# Designing a minibinder against a TetR-like protein

The target is a TetR-like C-terminal domain-containing protein from Actinomycetes.

Target sequence: MTETMLASQKGAGEPYRRKLEAVVRAYVGFSLENAALLDLMCSVKKDAQASAALLEAGRRWSELIEGLMLEGQRRGEVREGPLEWIGVPVFATLHGFADLAATGMIPPEAAERGLDEAIAFILRGCAPDAQA

Starting binder: SEQRERVKEEIDRKARRLLKRWRKASERGDEAAAERLAERFARFMSIKSELFPDSDSEDGVDNVDKFAENKKLRDDFLAALFEEFDDYVDGGLA

This is the structural model for those sequences.
């Protein structure tokens, strides 16, 4: 097996990239389909117990993303380092995009292209240093 | 008022989608899937009943405003949303 063929298999790290894309699209789709329900949940964030419940909801989401990113690290597609810190810009980007789409700041005809750009941004931002 | 109508519409849409999926699972004989879908449908209908009491109660508007103070309702609501989110993720990863 030549190094070129091994690089092709490594470059076909499609399972990580494909899974991350699918999860991101699911997150955005879920947020748009449930915008009013999620807005209702956010109306209670001044309540300390409601804040704890929202943090627990976020924990399940975080576990999913961190699991994918750990797989990406094992495949050399995500840079080395603590996943909770590598993940912070990922969650910020997804939350910001979903909010812009739900409020109409990103019009529906631009949403698919914008989501593609957000996914590409996340993949580049998590990738190992290009100088390596 | 507009927020109340949007919440009701979103719950109704989810219930209709769950009922359609239940019908398809039942038609293919997938009893485990049908049972899970029926339980999720019932949970959304229970939440709707808590948020929007019977229409003969013209004071039903207050229950949406009381959502912030009802921990059990919030916890049930969150659990229902997690189950919906899991479906989005599983469908996308399939």

All structures and changes in binding described here are computed predictions, unconfirmed by measurement.

## Helix 1 and the aromatic patch

What does E10Q/K14Q do in the binder's helix 1, where Glu10 hydrogen-bonds to the backbone of the target's Ala36 and Leu37, and Lys14 meets its Asn34 and Leu37? The modelled interface improves, making this the working design. Gln10 adds a bond to the target's Ala35 backbone, and Gln14 keeps a hydrogen bond to Asn34. Neutral amides suit such partners, though neither substitution can be credited alone.

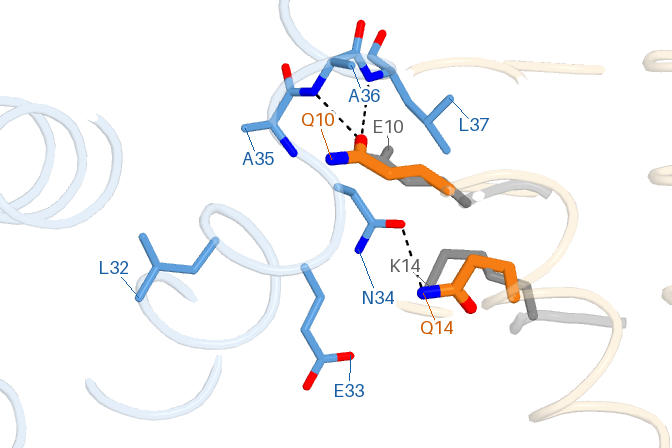
E10Q/K14Q beside target residues Asn34 to Leu37, with old side chains gray, new ones orange and the target's blue. Dashes in these pictures mark polar contacts in a single prediction; only those that persist from model to model count as bonds in the text.

How about Q3R/F85L, when Gln3 has no lasting contact and Phe85, in helix 4, rests against the target's Ala26, Tyr27, Phe30 and Trp61? The pair is predicted to stabilize the complex and is carried forward. Leu85 retains the aromatic partners, perhaps fitting them more easily, while Arg3 comes near the target's oppositely charged Asp39.

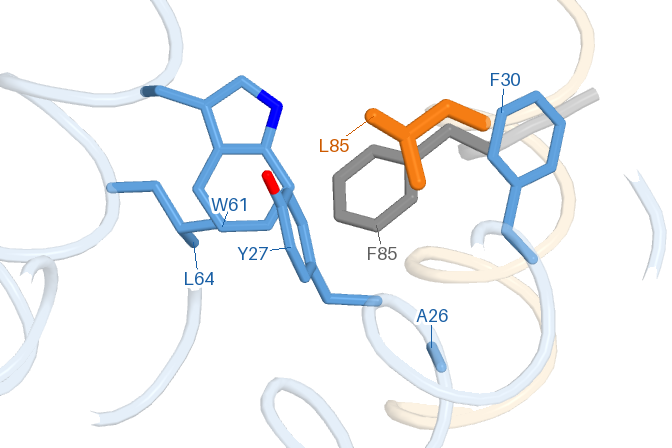
F85L among the target's Tyr27, Phe30 and Trp61.

What follows from F77P/L85N, which replaces that leucine and a phenylalanine covering the target's Leu37, Leu40 and Met41? The modelled interface deteriorates sharply, with no reliable placement of the binder, and the mutant is dropped. Proline probably disrupts helix 4, and asparagine is a poor match for an aromatic patch.

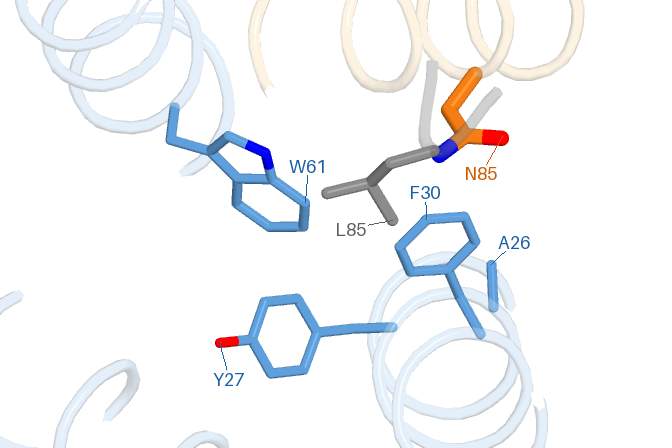
L85N, overlaid on the working design's pose, near the target's Tyr27, Phe30 and Trp61.

Where does Q14K/V64I lead, given that Gln14 bonds to the target's Asn34 and Val64, in helix 3, grazes its Leu40? It is predicted to destabilize the complex and is set aside. Lys14 keeps the bond and Ile64 leans on Leu40, so their contacts offer little explanation, although the binder's Arg13 loses its bond to the target's Glu33 backbone.

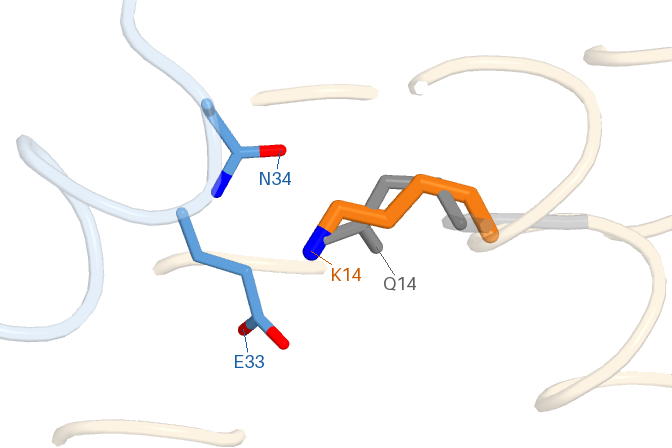
Q14K next to the target's Glu33 and Asn34.

## Helix 4 and the neighbouring helices

Leu78 touches the target's Met41, Ala53 and Leu54, while Tyr88 lies on its Phe30 and bonds to Glu33, so what does L78A/Y88R do? The modelled interface is essentially unchanged, and the working design stays. Ala78 reaches only Ala53, but Arg88 keeps Phe30 and forms a salt bridge with Glu33. A gain may offset a loss.

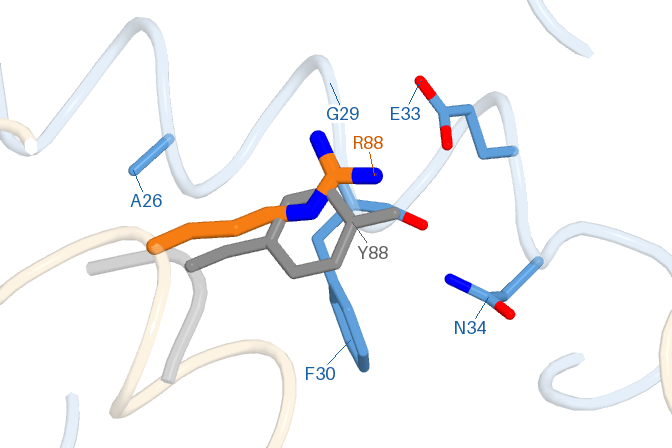
Y88R by the target's Ala26, Phe30 and Glu33.

What about V64T/L93F, altering the valine near the target's Leu40 and the leucine against its Lys19 and Val23? The modelled interface deteriorates, so neither is kept. Thr64 contacts Leu40, while Phe93 sits at the target's Ala26 instead. The ring may not fit where leucine did.

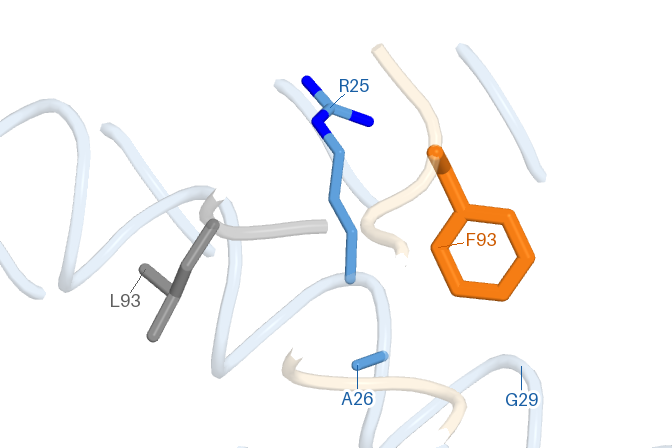
L93F near the target's Arg25, Ala26 and Gly29, with the earlier binder overlaid on the mutant's pose.

How does Q10L/I11A fare, with Gln10 bonded to the target's backbone at Ala35 to Leu37 and Ile11 against Leu37? This mutant is predicted to destabilize the complex severely, yields no dependable pose and is discarded. Leucine's side chain cannot hydrogen-bond, and alanine probably leaves Leu37 less covered.

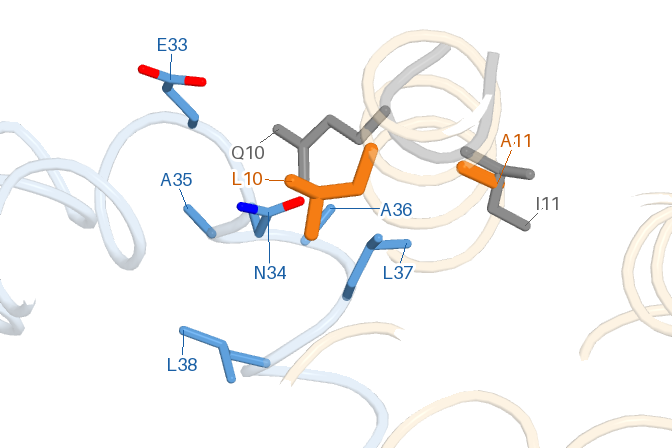
Q10L/I11A, overlaid on the working design's pose, along target residues Asn34 to Leu37.

What comes of D75S/V89I, where Asp75 skims the target's Ser51 and Ala53 and Val89 touches its Trp61? Predicted stability hardly moves, and the working design stands. Ser75 makes no persistent contact, and Ile89 extends to the target's Leu64. Both differences seem to lie at the interface's margin.

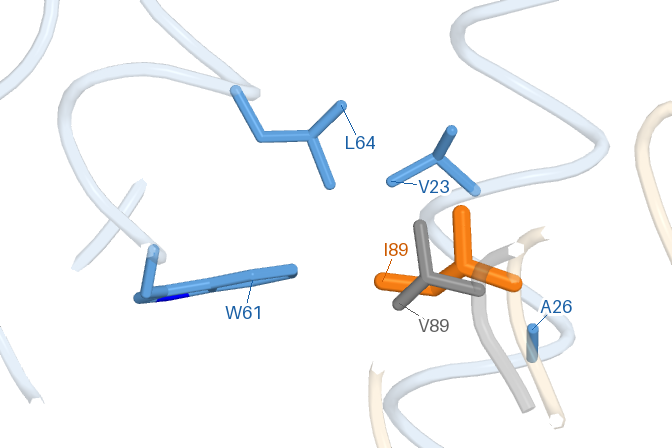
V89I beside the target's Trp61 and Leu64.

And L81Q/V89M, which changes the same valine along with a leucine lying against the target's Phe30, Leu37 and Met41? The modelled interface deteriorates, and the pair is left behind. Met89 spreads to the target's Val23, Ala26 and Leu64, but Gln81 loses Phe30. A polar amide in this hydrophobic centre may cost more than the extra reach returns.

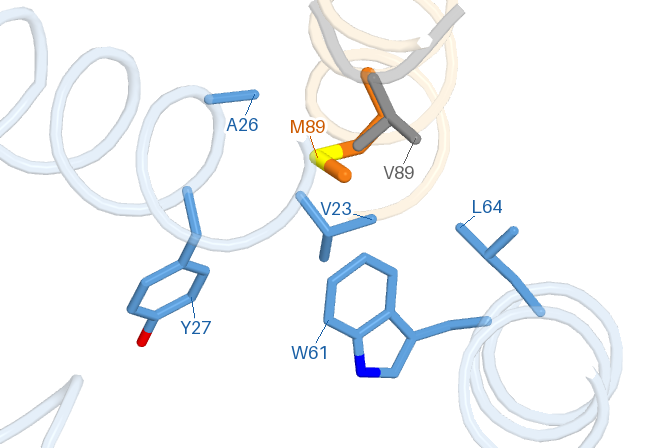
V89M among the target's Val23, Ala26, Trp61 and Leu64.

Val7 sits on the target's Ala36 and Leu37, and Leu78 on its Met41, Ala53 and Leu54, so what happens with V7G/L78R? A large destabilization is predicted, with no trustworthy binding pose, and the mutant is dropped. Glycine removes a side chain and tends to loosen helices, while arginine brings charge to a nonpolar patch. Either could be responsible.

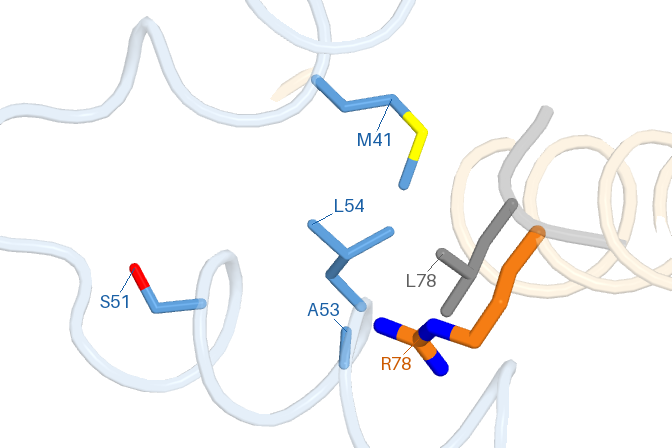
L78R near the target's Met41, Ala53 and Leu54.

What does Q10T/Y88Q do to Gln10's bonds with the target's backbone and Tyr88's hold on its Phe30 and Glu33? The modelled interface deteriorates greatly, so the working design remains. Thr10 touches only Leu37 and Gln88 only Phe30. Both have lost their hydrogen bonds, plausibly because they are too short.

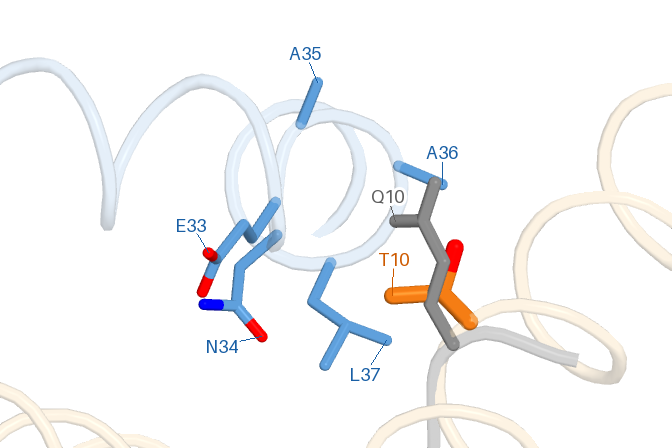
Q10T facing target residues Asn34 to Leu37.

## Around the target's Met41 and Val44

How does R6W/L78M compare, when Arg6 just brushes the target's Ala36 and Leu78 meets its Met41, Ala53 and Leu54? It is predicted to destabilize the complex and is not adopted. Trp6 and Met78 keep the same partners, leaving the result unexplained by contacts.

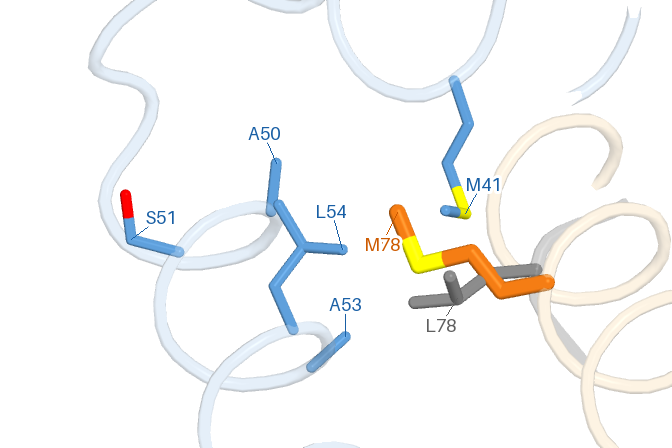
L78M beside the target's Met41, Ala53 and Leu54.

What of A68I/D75E, enlarging an alanine against the target's Val44 and an aspartate loosely near its Ser51 and Ala53? The modelled interface deteriorates, and both are set aside. Ile68 still meets only Val44, and Glu75 finds no regular partner. The bulk may shift the binder, since its Leu85 loses the target's Tyr27 and its Val89 loses Trp61.

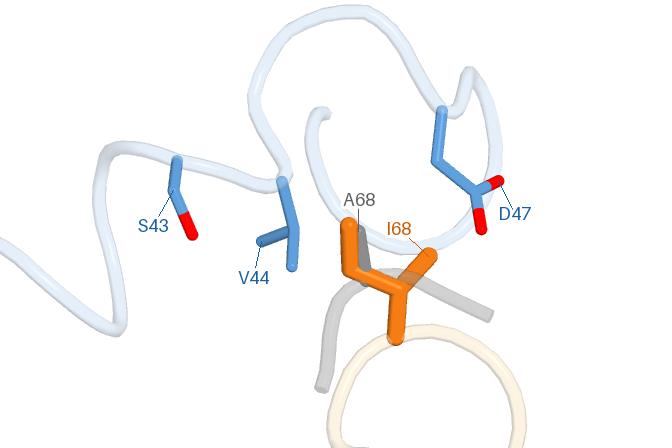
A68I by the target's Ser43, Val44 and Asp47.

What results from Q14R/F67A, with Gln14 bonded to the target's Asn34 and Phe67 spanning its Leu40, Met41 and Val44? The pair is predicted to destabilize the complex strongly and is discarded. Arg14 trades Asn34 for a salt bridge with the target's Glu33, and Ala67 loses touch with the target. The bridge apparently cannot replace the lost ring and hydrogen bond.

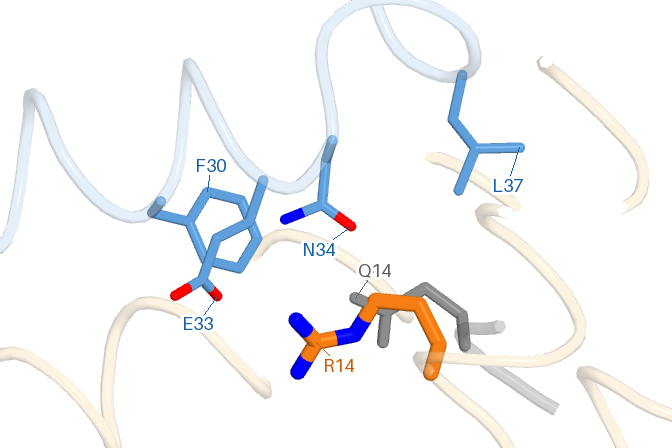
Q14R near the target's Glu33 and Asn34.

## Helix 1 and the binder's C-terminal tip

What does Q10E/G92A do, where Gln10 bonds to the target's backbone and Gly92 lies lightly by its Ala22? The modelled interface improves, and this becomes the working design. Glu10 keeps the bonds to Ala35 through Leu37, whose backbone NH groups at the start of a helix should suit a carboxylate. Ala92 also grazes the target's Ala26 and may stiffen helix 4. Since position 10 has changed in both directions in improved mutants, the accompanying substitutions may matter more.

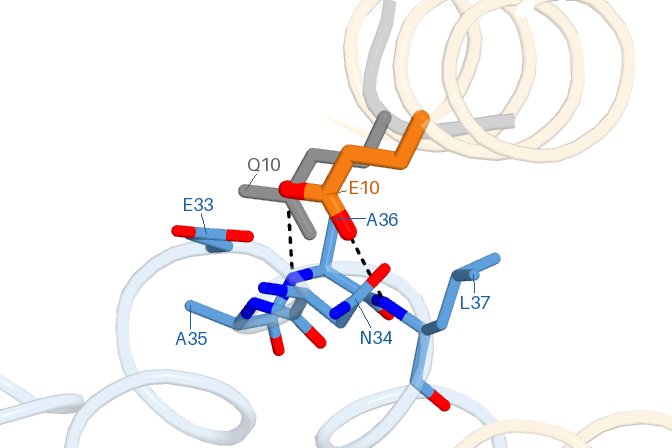
Q10E against target residues Asn34 to Leu37.

How does R13W/L93K fare, given Arg13's bond to the target's Glu33 backbone and Leu93's contact with its Lys19 and Val23? The modelled interface deteriorates steeply, and the mutant is dropped. Trp13 touches Glu33 without the bond, while Lys93 lies against the target's Val23 and Leu64. Those nonpolar neighbours and the like charge of Lys19 probably disfavor lysine.

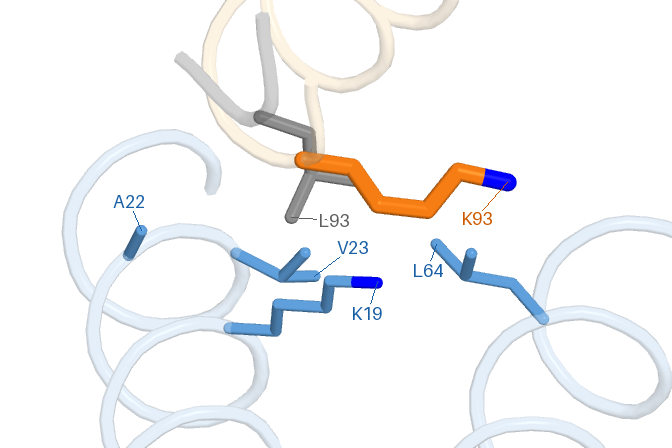
L93K among the target's Lys19, Val23 and Leu64.

## What the target wants

The best design is the Q10E/G92A mutant, which differs from the start by Q3R/K14Q/F85L/G92A and is predicted to form a much more stable complex, with a confidently modelled interface.

Final binder: SERRERVKEEIDRQARRLLKRWRKASERGDEAAAERLAERFARFMSIKSELFPDSDSEDGVDNVDKFAENKKLRDDFLAALFEELDDYVDGALA

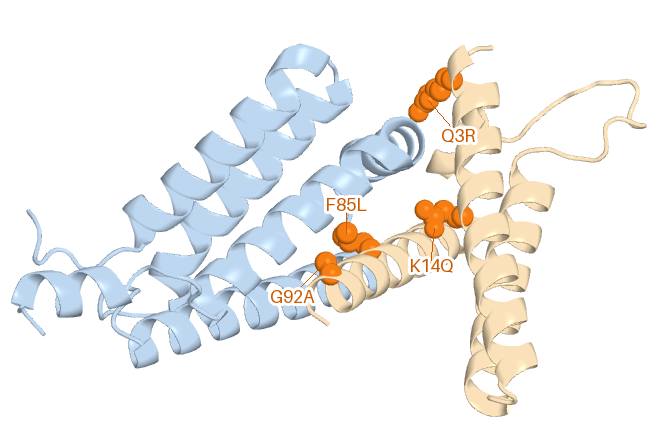
The final complex, with the target pale blue, the binder pale orange and side chains that differ from the start as orange spheres.

The predictions favor a hydrophobic centre, though paired substitutions leave individual roles uncertain. The binder's Phe67, Phe77, Leu81 and Phe82, helped by Ile11, cover the target's Leu37, Leu40, Met41 and their neighbours. Leucine at binder position 85 suits the target's Tyr27, Phe30 and Trp61, and Leu93 suits its Val23.

Around that centre, they favor polar groups that reach specific partners. Binder position 10 takes glutamate or glutamine for the target's Ala35 to Leu37 backbone, Gln14 serves its Asn34, and Arg13 and Tyr88 engage its Glu33, with arginine tolerated at 88. In the final model, the binder's Arg3 and Asp86 form salt bridges with the target's Asp39 and Arg60.

They disfavor proline or glycine at the helical contact positions, polar or charged replacements on the hydrophobic patches, shrinking Phe67 or Ile11, and losing the hydrogen bonds at binder position 10. Extra bulk at binder positions 6, 64, 68, 89 and 93 brings no predicted gain in the pairs tried.